The target was a soluble adenylyl cyclase-like protein from Sphingobacteriaceae.

Target sequence: MTKNPLLDEQTIAFLKEFAESIRAEIDAIQCTIDIVQKRKQISVFHEPKMTDAATEEAVSSPAKWRRGVLVPVEKFDPFGKLDRKIAYALTRLGTGDRDAILNEIHQAQPDRDKYKLENALAVRMNYLLKNGFVDAQKIGRKYQYQLLKTD

Starting minibinder: SLSSRLLRRIRSAAVEMARRVAEDGGSEEGRRRARLAFEDLFDEFGGDVDEAEFRSEFVLALEEFVRYIESQ

Backbone model:
Amino acid sequence: MTKNPLLDEQTIAFLKEFAESIRAEIDAIQCTIDIVQKRKQISVFHEPKMTDAATEEAVSSPAKWRRGVLVPVEKFDPFGKLDRKIAYALTRLGTGDRDAILNEIHQAQPDRDKYKLENALAVRMNYLLKNGFVDAQKIGRKYQYQLLKTD
Amino acid sequence: SLSSRLLRRIRSAAVEMARRVAEDGGSEEGRRRARLAFEDLFDEFGGDVDEAEFRSEFVLALEEFVRYIESQ
Repeated sequence: MTKNPLLDEQTIAFLKEFAESIRAEIDAIQCTIDIVQKRKQISVFHEPKMTDAATEEAVSSPAKWRRGVLVPVEKFDPFGKLDRKIAYALTRLGTGDRDAILNEIHQAQPDRDKYKLENALAVRMNYLLKNGFVDAQKIGRKYQYQLLKTD
Repeated sequence: SLSSRLLRRIRSAAVEMARRVAEDGGSEEGRRRARLAFEDLFDEFGGDVDEAEFRSEFVLALEEFVRYIESQ
């Protein structure tokens, strides 16, 4: 009876399948990026300019504008990413500080560790604000957050 | 690029996930738990790591660990 080892062939096969699925996800992400870049190159190719050359690193990439902006979420998804949960909370609140967002998410998933959520939220809200993926205003010493206007 | 601290966290998480899957014997429930844990793990990094970059480092560490197990 082999209780300890990770040598079980079925377990190894699953771990390999899991790794392959992750690689497929990476390939899908890269394929999407390549398609977008190819379309931009086709557009620019009609008028190829060396000043648009990829060797110039000073120009920011526009690809992140679509990817990270939070959109309204009406229904809580307990299996969703943190960004969707934050979006849910802000949809319900309209505007709220970090504590209000924490409480909204925790109310929707009270069986999850609130302290882990608080730590993750602290880091993630800073990231979202820094990159312009949410809107915020400072009231006193605290930020009030809201979703960017979609329209 | 990732800091060495973040790389160590990702590598440790891949090894821990493999061990927990082994404890569940590769069951359907264990597979579902592994996927949920994987997504939760990425959320815990709080945006310190790009999604594709996290996946790349995680899968490399996972595959390296599986090869190590197979060499035993």

All structures and binding effects described here were predicted by computation rather than measured.

The first candidate carried A18W+R35N+V59W, one mutation in each binder helix. A18 had rested on target L15, and V59 on target A19, I22 and R23. R35 had touched target F18, hydrogen-bonded to S21 and formed a salt bridge with E25. Predicted affinity decreased. No reliable bound structure emerged, but tryptophan may have been too bulky where small side chains had fitted, and asparagine could not replace arginine's charge.

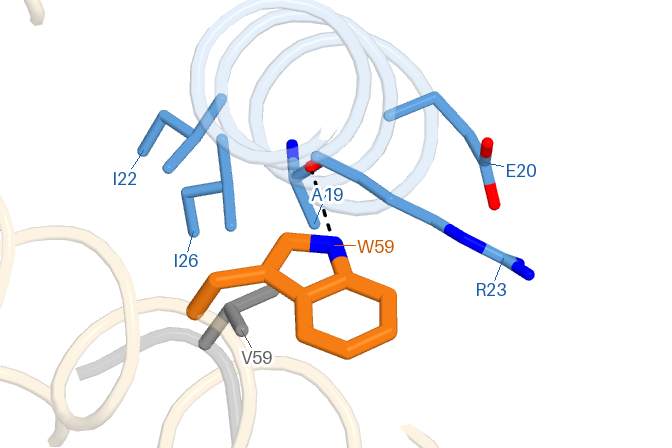
V59W beside target A19, I22 and R23, with the old side chain gray, the new one orange and target residues blue. Each close-up shows one of several predicted models, with close polar atoms joined by dashes; some don't hold up in repeat predictions, and the text doesn't count them.

Next came A22M+E51L+A52M. In the binder's first helix, A22 had touched target L6; in the third, E51 had paired with target K81 and A52 had met target I29. The result was a predicted loss, and the starting design remained the incumbent. The candidate could not be placed with confidence, so removal of the salt bridge was only one possible cause.

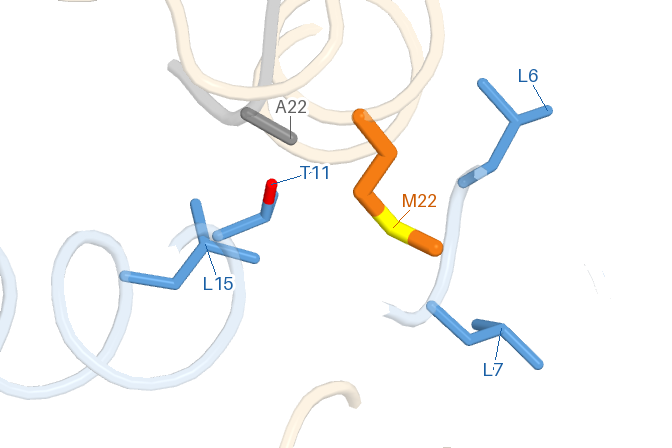
A22M with target L6, L7, T11 and L15.

E70W altered a glutamate near the end of the binder's third helix that had lain against target I12 and formed a salt bridge with target K16. Predicted affinity fell. The new binding geometry was uncertain, though an uncharged ring plausibly suited the neighboring lysine less well than a carboxylate.

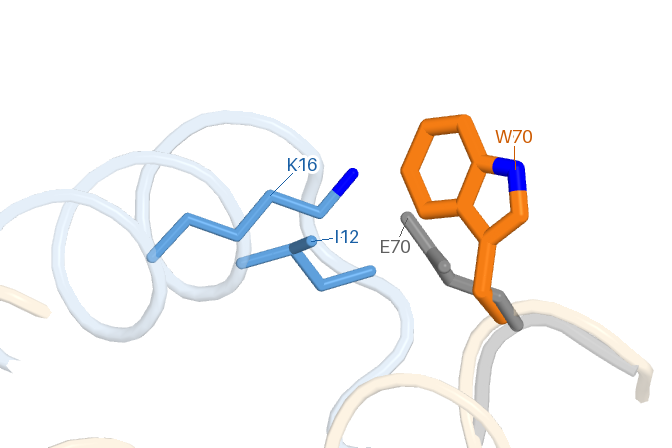
E70W, laid onto the earlier design's pose, with target I12 and K16.

E51D+L60W+E70Y was confined to the third helix. It changed the binder's salt-bridge partners for target K81 and K16, along with L60, which had only grazed target R23. This candidate showed a predicted loss and gave no trustworthy pose. Shortening one acid and removing the other may have disturbed both charge pairs, but the added tryptophan could also have contributed.

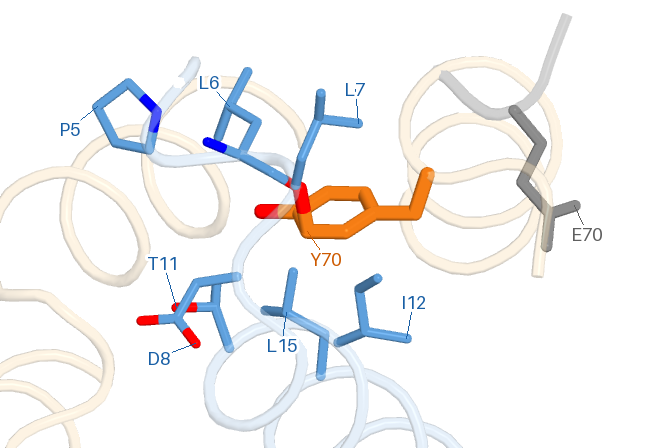
E70Y with target residues including L6, L7, I12 and L15.

A52I enlarged a third-helix alanine that had sat against target I29. Predicted affinity increased, and this candidate became the incumbent. The isoleucine kept that contact and also reached target Q30. Its branched hydrocarbon side chain probably covered more of the target helix than a lone methyl group could.

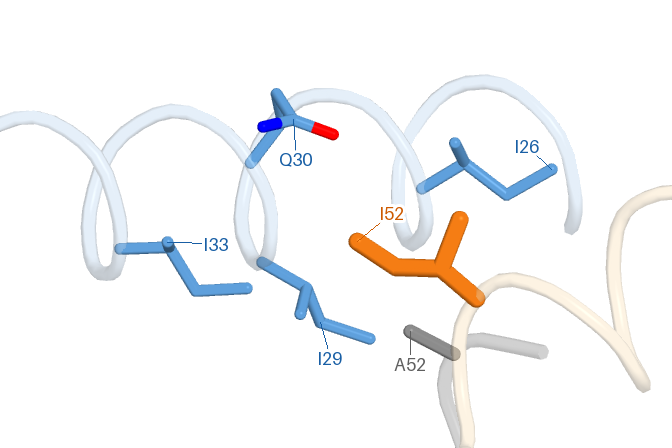
A52I with target I26, I29, Q30 and I33.

L36N+E39Q+L62I was built on that design. In the binder's second helix, L36 had touched target F79, while E39 had paired with target K81 but also lain near the like charge of target E25. In the third, L62 had contacted target A19. A large predicted gain followed, and all three mutations were carried forward.

The binder settled into a shifted position. Its N36 hydrogen-bonded to the backbone of target D111 and leaned on R112. Binder Q39 touched target F79 and R112, with a hydrogen bond to K85 and a backbone hydrogen bond to R112, and binder I62 met target L15 and F18. Elsewhere, binder R31 gained a salt bridge to target E17, while binder R35 lost its bonds to target S21 and E25. Swapping a repelled acid for a neutral amide may have helped, although no mutation was tested alone.

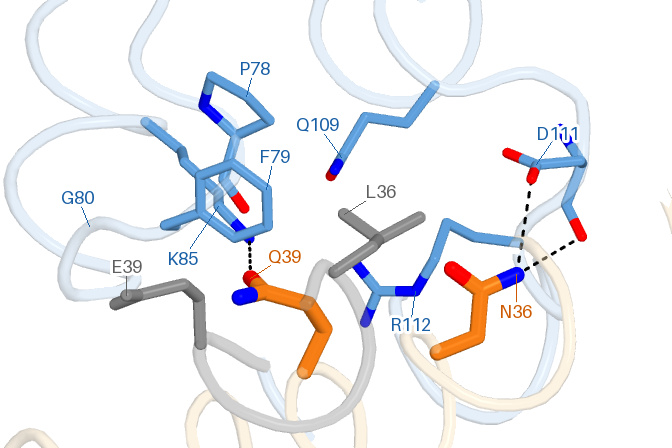
E39Q and L36N with target F79, K85, D111 and R112.

R31I+R35V+D43S replaced charged residues along the second helix. R31 had contacted target F14 and E17, R35 had lain over target F14 and F18, and D43 had formed salt bridges with target K85 and R112. Predicted affinity dropped sharply, and no dependable complex was obtained. The missing charge pairs were a likely cause, perhaps along with the loss of arginine's long reach across aromatic rings.

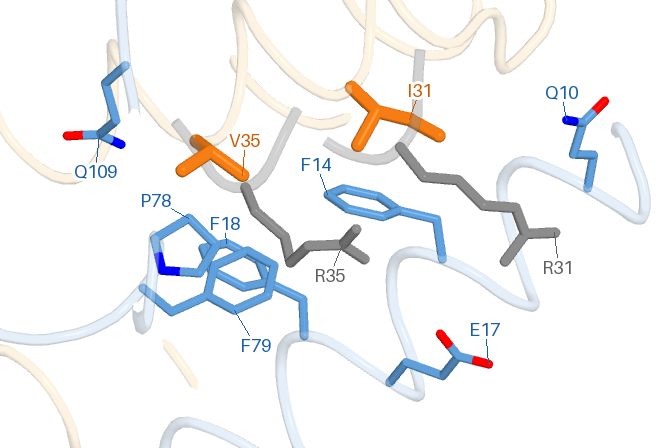
R35V and R31I with target F14, E17, F18 and F79.

In A22E+G25D+D43S, the original alanine had touched target P5 in the incumbent's pose, the loop glycine had brushed target Q10, and the aspartate had paired with target K85 and R112. The predicted loss was large. The binder moved, and its E22 met target L7 and hydrogen-bonded to T11, but lay close to the negative charge of target D8. Binder D25 stayed peripheral, and S43 held no stable contact. New repulsion combined with lost salt bridges could account for the decline.

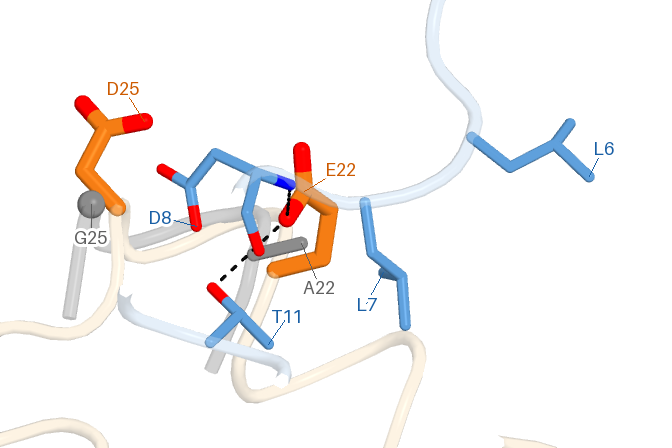
A22E and G25D with target L6, L7, D8 and T11, the old binder laid onto the new pose.

The next candidate was R35N+E44A+E70M. Binder R35 had covered target F14 and F18, second-helix E44 had scarcely reached target A120, and E70 had paired with target K16. Affinity was predicted to decrease. N35 only skimmed target F18, A44 remained marginal, and M70 rested on target I12 without the salt bridge. New hydrogen bonds from the binder's G47 and D48 apparently did not make up for what the arginine and glutamate had supplied.

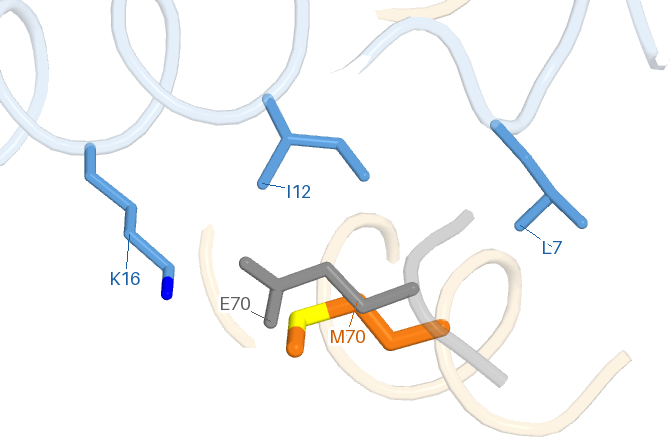
E70M with target L7, I12 and K16.

Q39H+F42L+E51V changed residues facing the target loop around G80. Q39 had engaged target F79, K85 and R112, second-helix F42 had lain on target G80 and K81, and E51 had touched target I29 and K81. This combination lowered predicted affinity. H39 kept only target R112 and L42 hardly reached the loop, although V51 contacted target I29, G80 and K81. Looser packing and the missing hydrogen bond to target K85 were plausible causes.

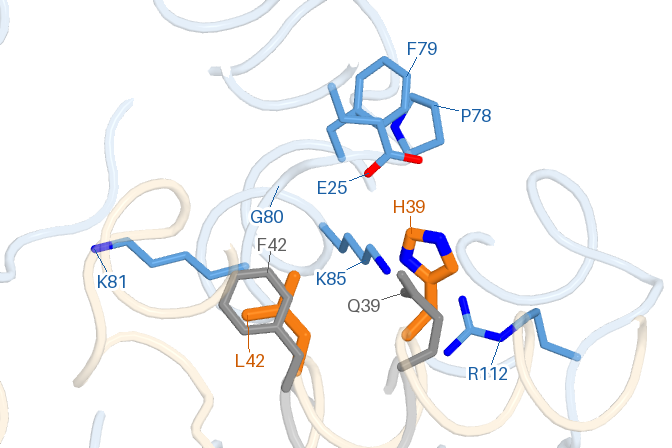
Q39H and F42L with target F79, G80, K81, K85 and R112.

R35Y+E44I+R55E revisited the arginine over target F14 and F18 and the glutamate near target A120. It also changed third-helix R55, which had stretched along target I22, I26 and I29, paired with E25 and hydrogen-bonded to the backbone of F79. There was a large predicted loss. No convincing pose was found, but the charge reversal at binder position 55 would be expected to turn attraction to target E25 into repulsion.

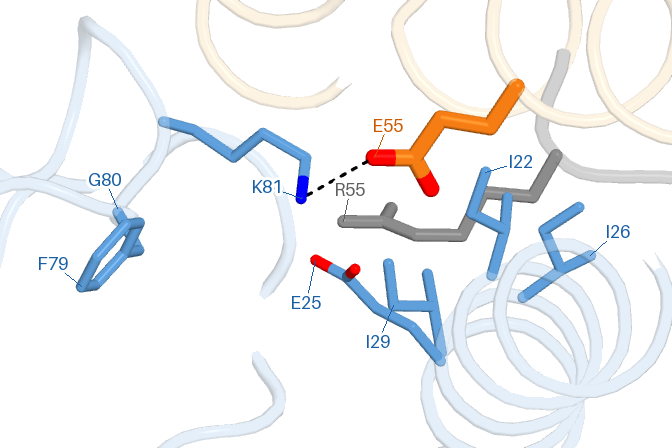
R55E with target I22, E25, I26, I29 and F79.

With M17W+G46S+I62Y, the mutations fell on a first-helix methionine that had touched target F14 and F18, a loop glycine at the fringe of target K81, and the isoleucine against target L15 and F18. Predicted affinity declined. Both new rings contacted target L15 and F18, and Y62 also hydrogen-bonded to the target backbone at L15 and A19, while S46 found no steady partner. However, binder A18 lost target L15, and binder G47 and D48 lost their bonds to target R124. Those losses may have outweighed the added contacts.

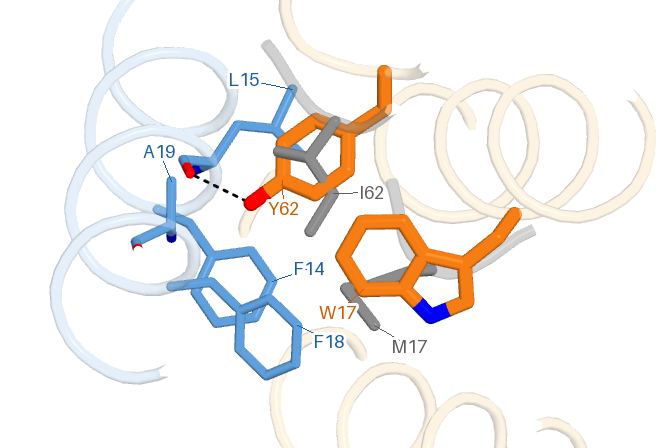
I62Y and M17W with target F14, L15, F18 and A19.

E51Q removed the charge, while keeping the approximate shape, of a side chain that had rested on target I29 and K81. A predicted loss resulted. Q51 retained target I29 but no longer met K81, and binder M17 and R35 both slipped off target F14. Attraction to the lysine probably mattered even without a close salt bridge in the incumbent.

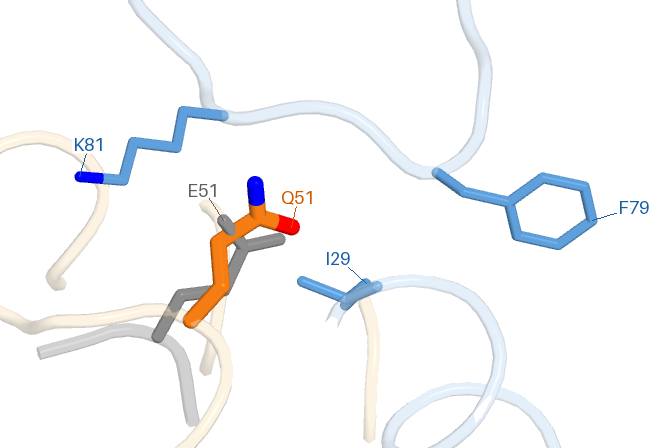
E51Q with target I29, F79 and K81.

F38L+E51Y+V59M changed that glutamate together with second-helix F38, which had pressed against target F18 and I22, and V59, which had sat among target A19, I22 and R23. Predicted affinity decreased steeply. The complex was too uncertain to read contacts from. Shrinking one hydrophobic residue and lengthening another may have spoiled the fit around target I22, compounding the loss of the glutamate.

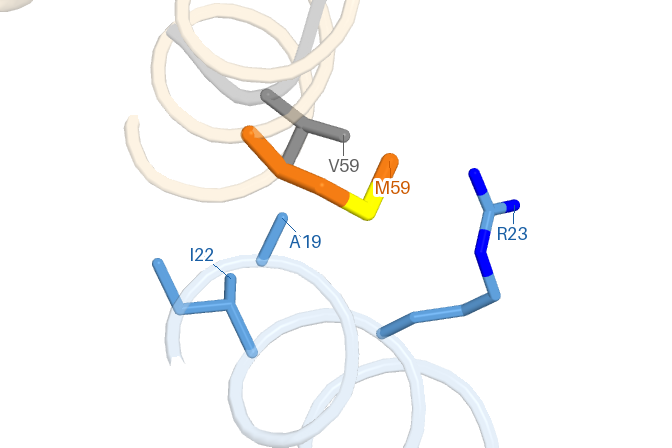
V59M with target A19, I22 and R23.

S56R put a long, positive side chain in place of a third-helix serine that had made only glancing contact with target I26. Predicted affinity was essentially unchanged, and the incumbent stayed. The arginine also just brushed that isoleucine, suggesting that it found no useful partner at this edge of the interface.

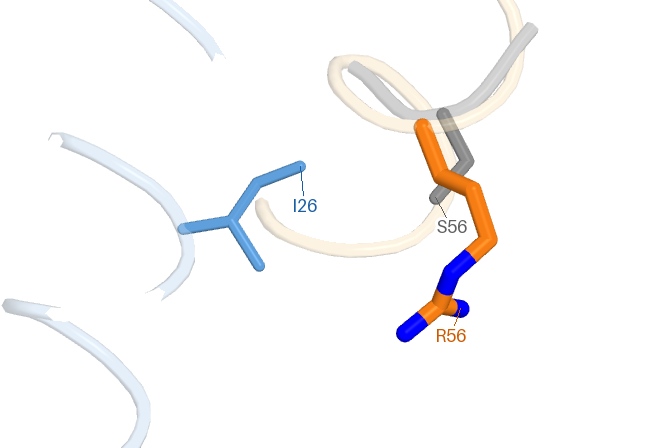
S56R with target I26.

G26F+A37I+F42M involved a loop glycine that had lightly touched target Q10, a second-helix alanine with no lasting target contact, and the phenylalanine on target G80 and K81. It brought a predicted gain and became the incumbent. F26 lay against target Q10, T11 and F14, I37 still had no steady partner, and M42 kept target K81. Binder R35 regained its salt bridge to target E25 and reached F79 while leaving F14, and binder N36 lost its hydrogen bond to target D111. The new ring plausibly extended the buried surface, but the three contributions could not be separated.

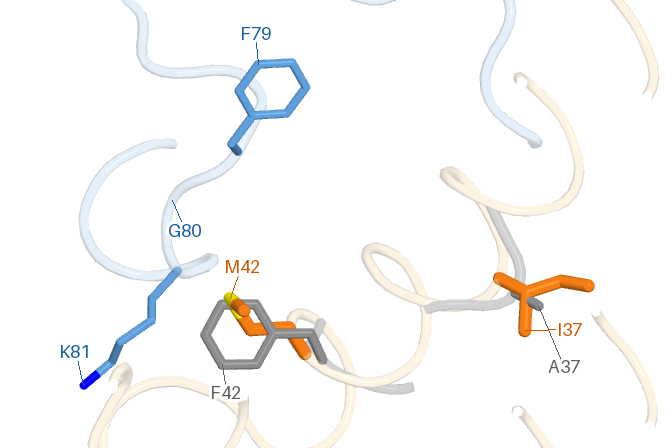
F42M and A37I with target F79, G80 and K81.

That candidate was the best overall, carrying G26F+L36N+A37I+E39Q+F42M+A52I+L62I. It showed a large predicted gain over the start, and its interface was modelled with confidence.

Final minibinder: SLSSRLLRRIRSAAVEMARRVAEDGFSEEGRRRARNIFQDLMDEFGGDVDEIEFRSEFVLAIEEFVRYIESQ

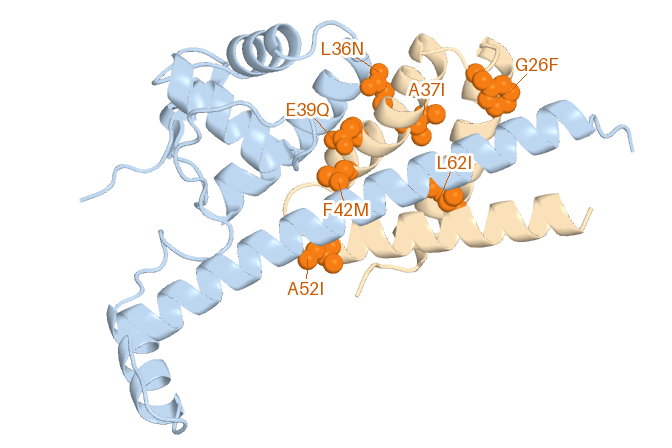
The whole final complex, with the target pale blue, the binder pale orange and side chains that differ from the start as orange spheres.

The predictions favored a binder that laid well-fitted nonpolar side chains along the target helix bearing F14, L15, F18, I22 and I29. Binder M17, A18, F38, V59, I62 and V66 formed this surface, extended by isoleucine at 52 and phenylalanine at 26. Only A52I produced a predicted gain on its own. Near target F79 and R112, the favored combination had neutral amides at binder positions 36 and 39.

Around that core, the predictions favored complementary charge: binder arginines at 31, 35 and 55 for target E17 and E25, aspartate at 43 for target K85 and R112, aspartate at 48 for target R124, and glutamates at 51 and 70 for target K81 and K16. The clearest changes to avoid were replacements of those two glutamates, since single mutations at each lowered predicted affinity. Combined mutations also argued, less directly, against removing the arginines or binder D43, placing an acid near target D8 or E25, and putting bulkier side chains at binder positions 17, 18, 59 and 62.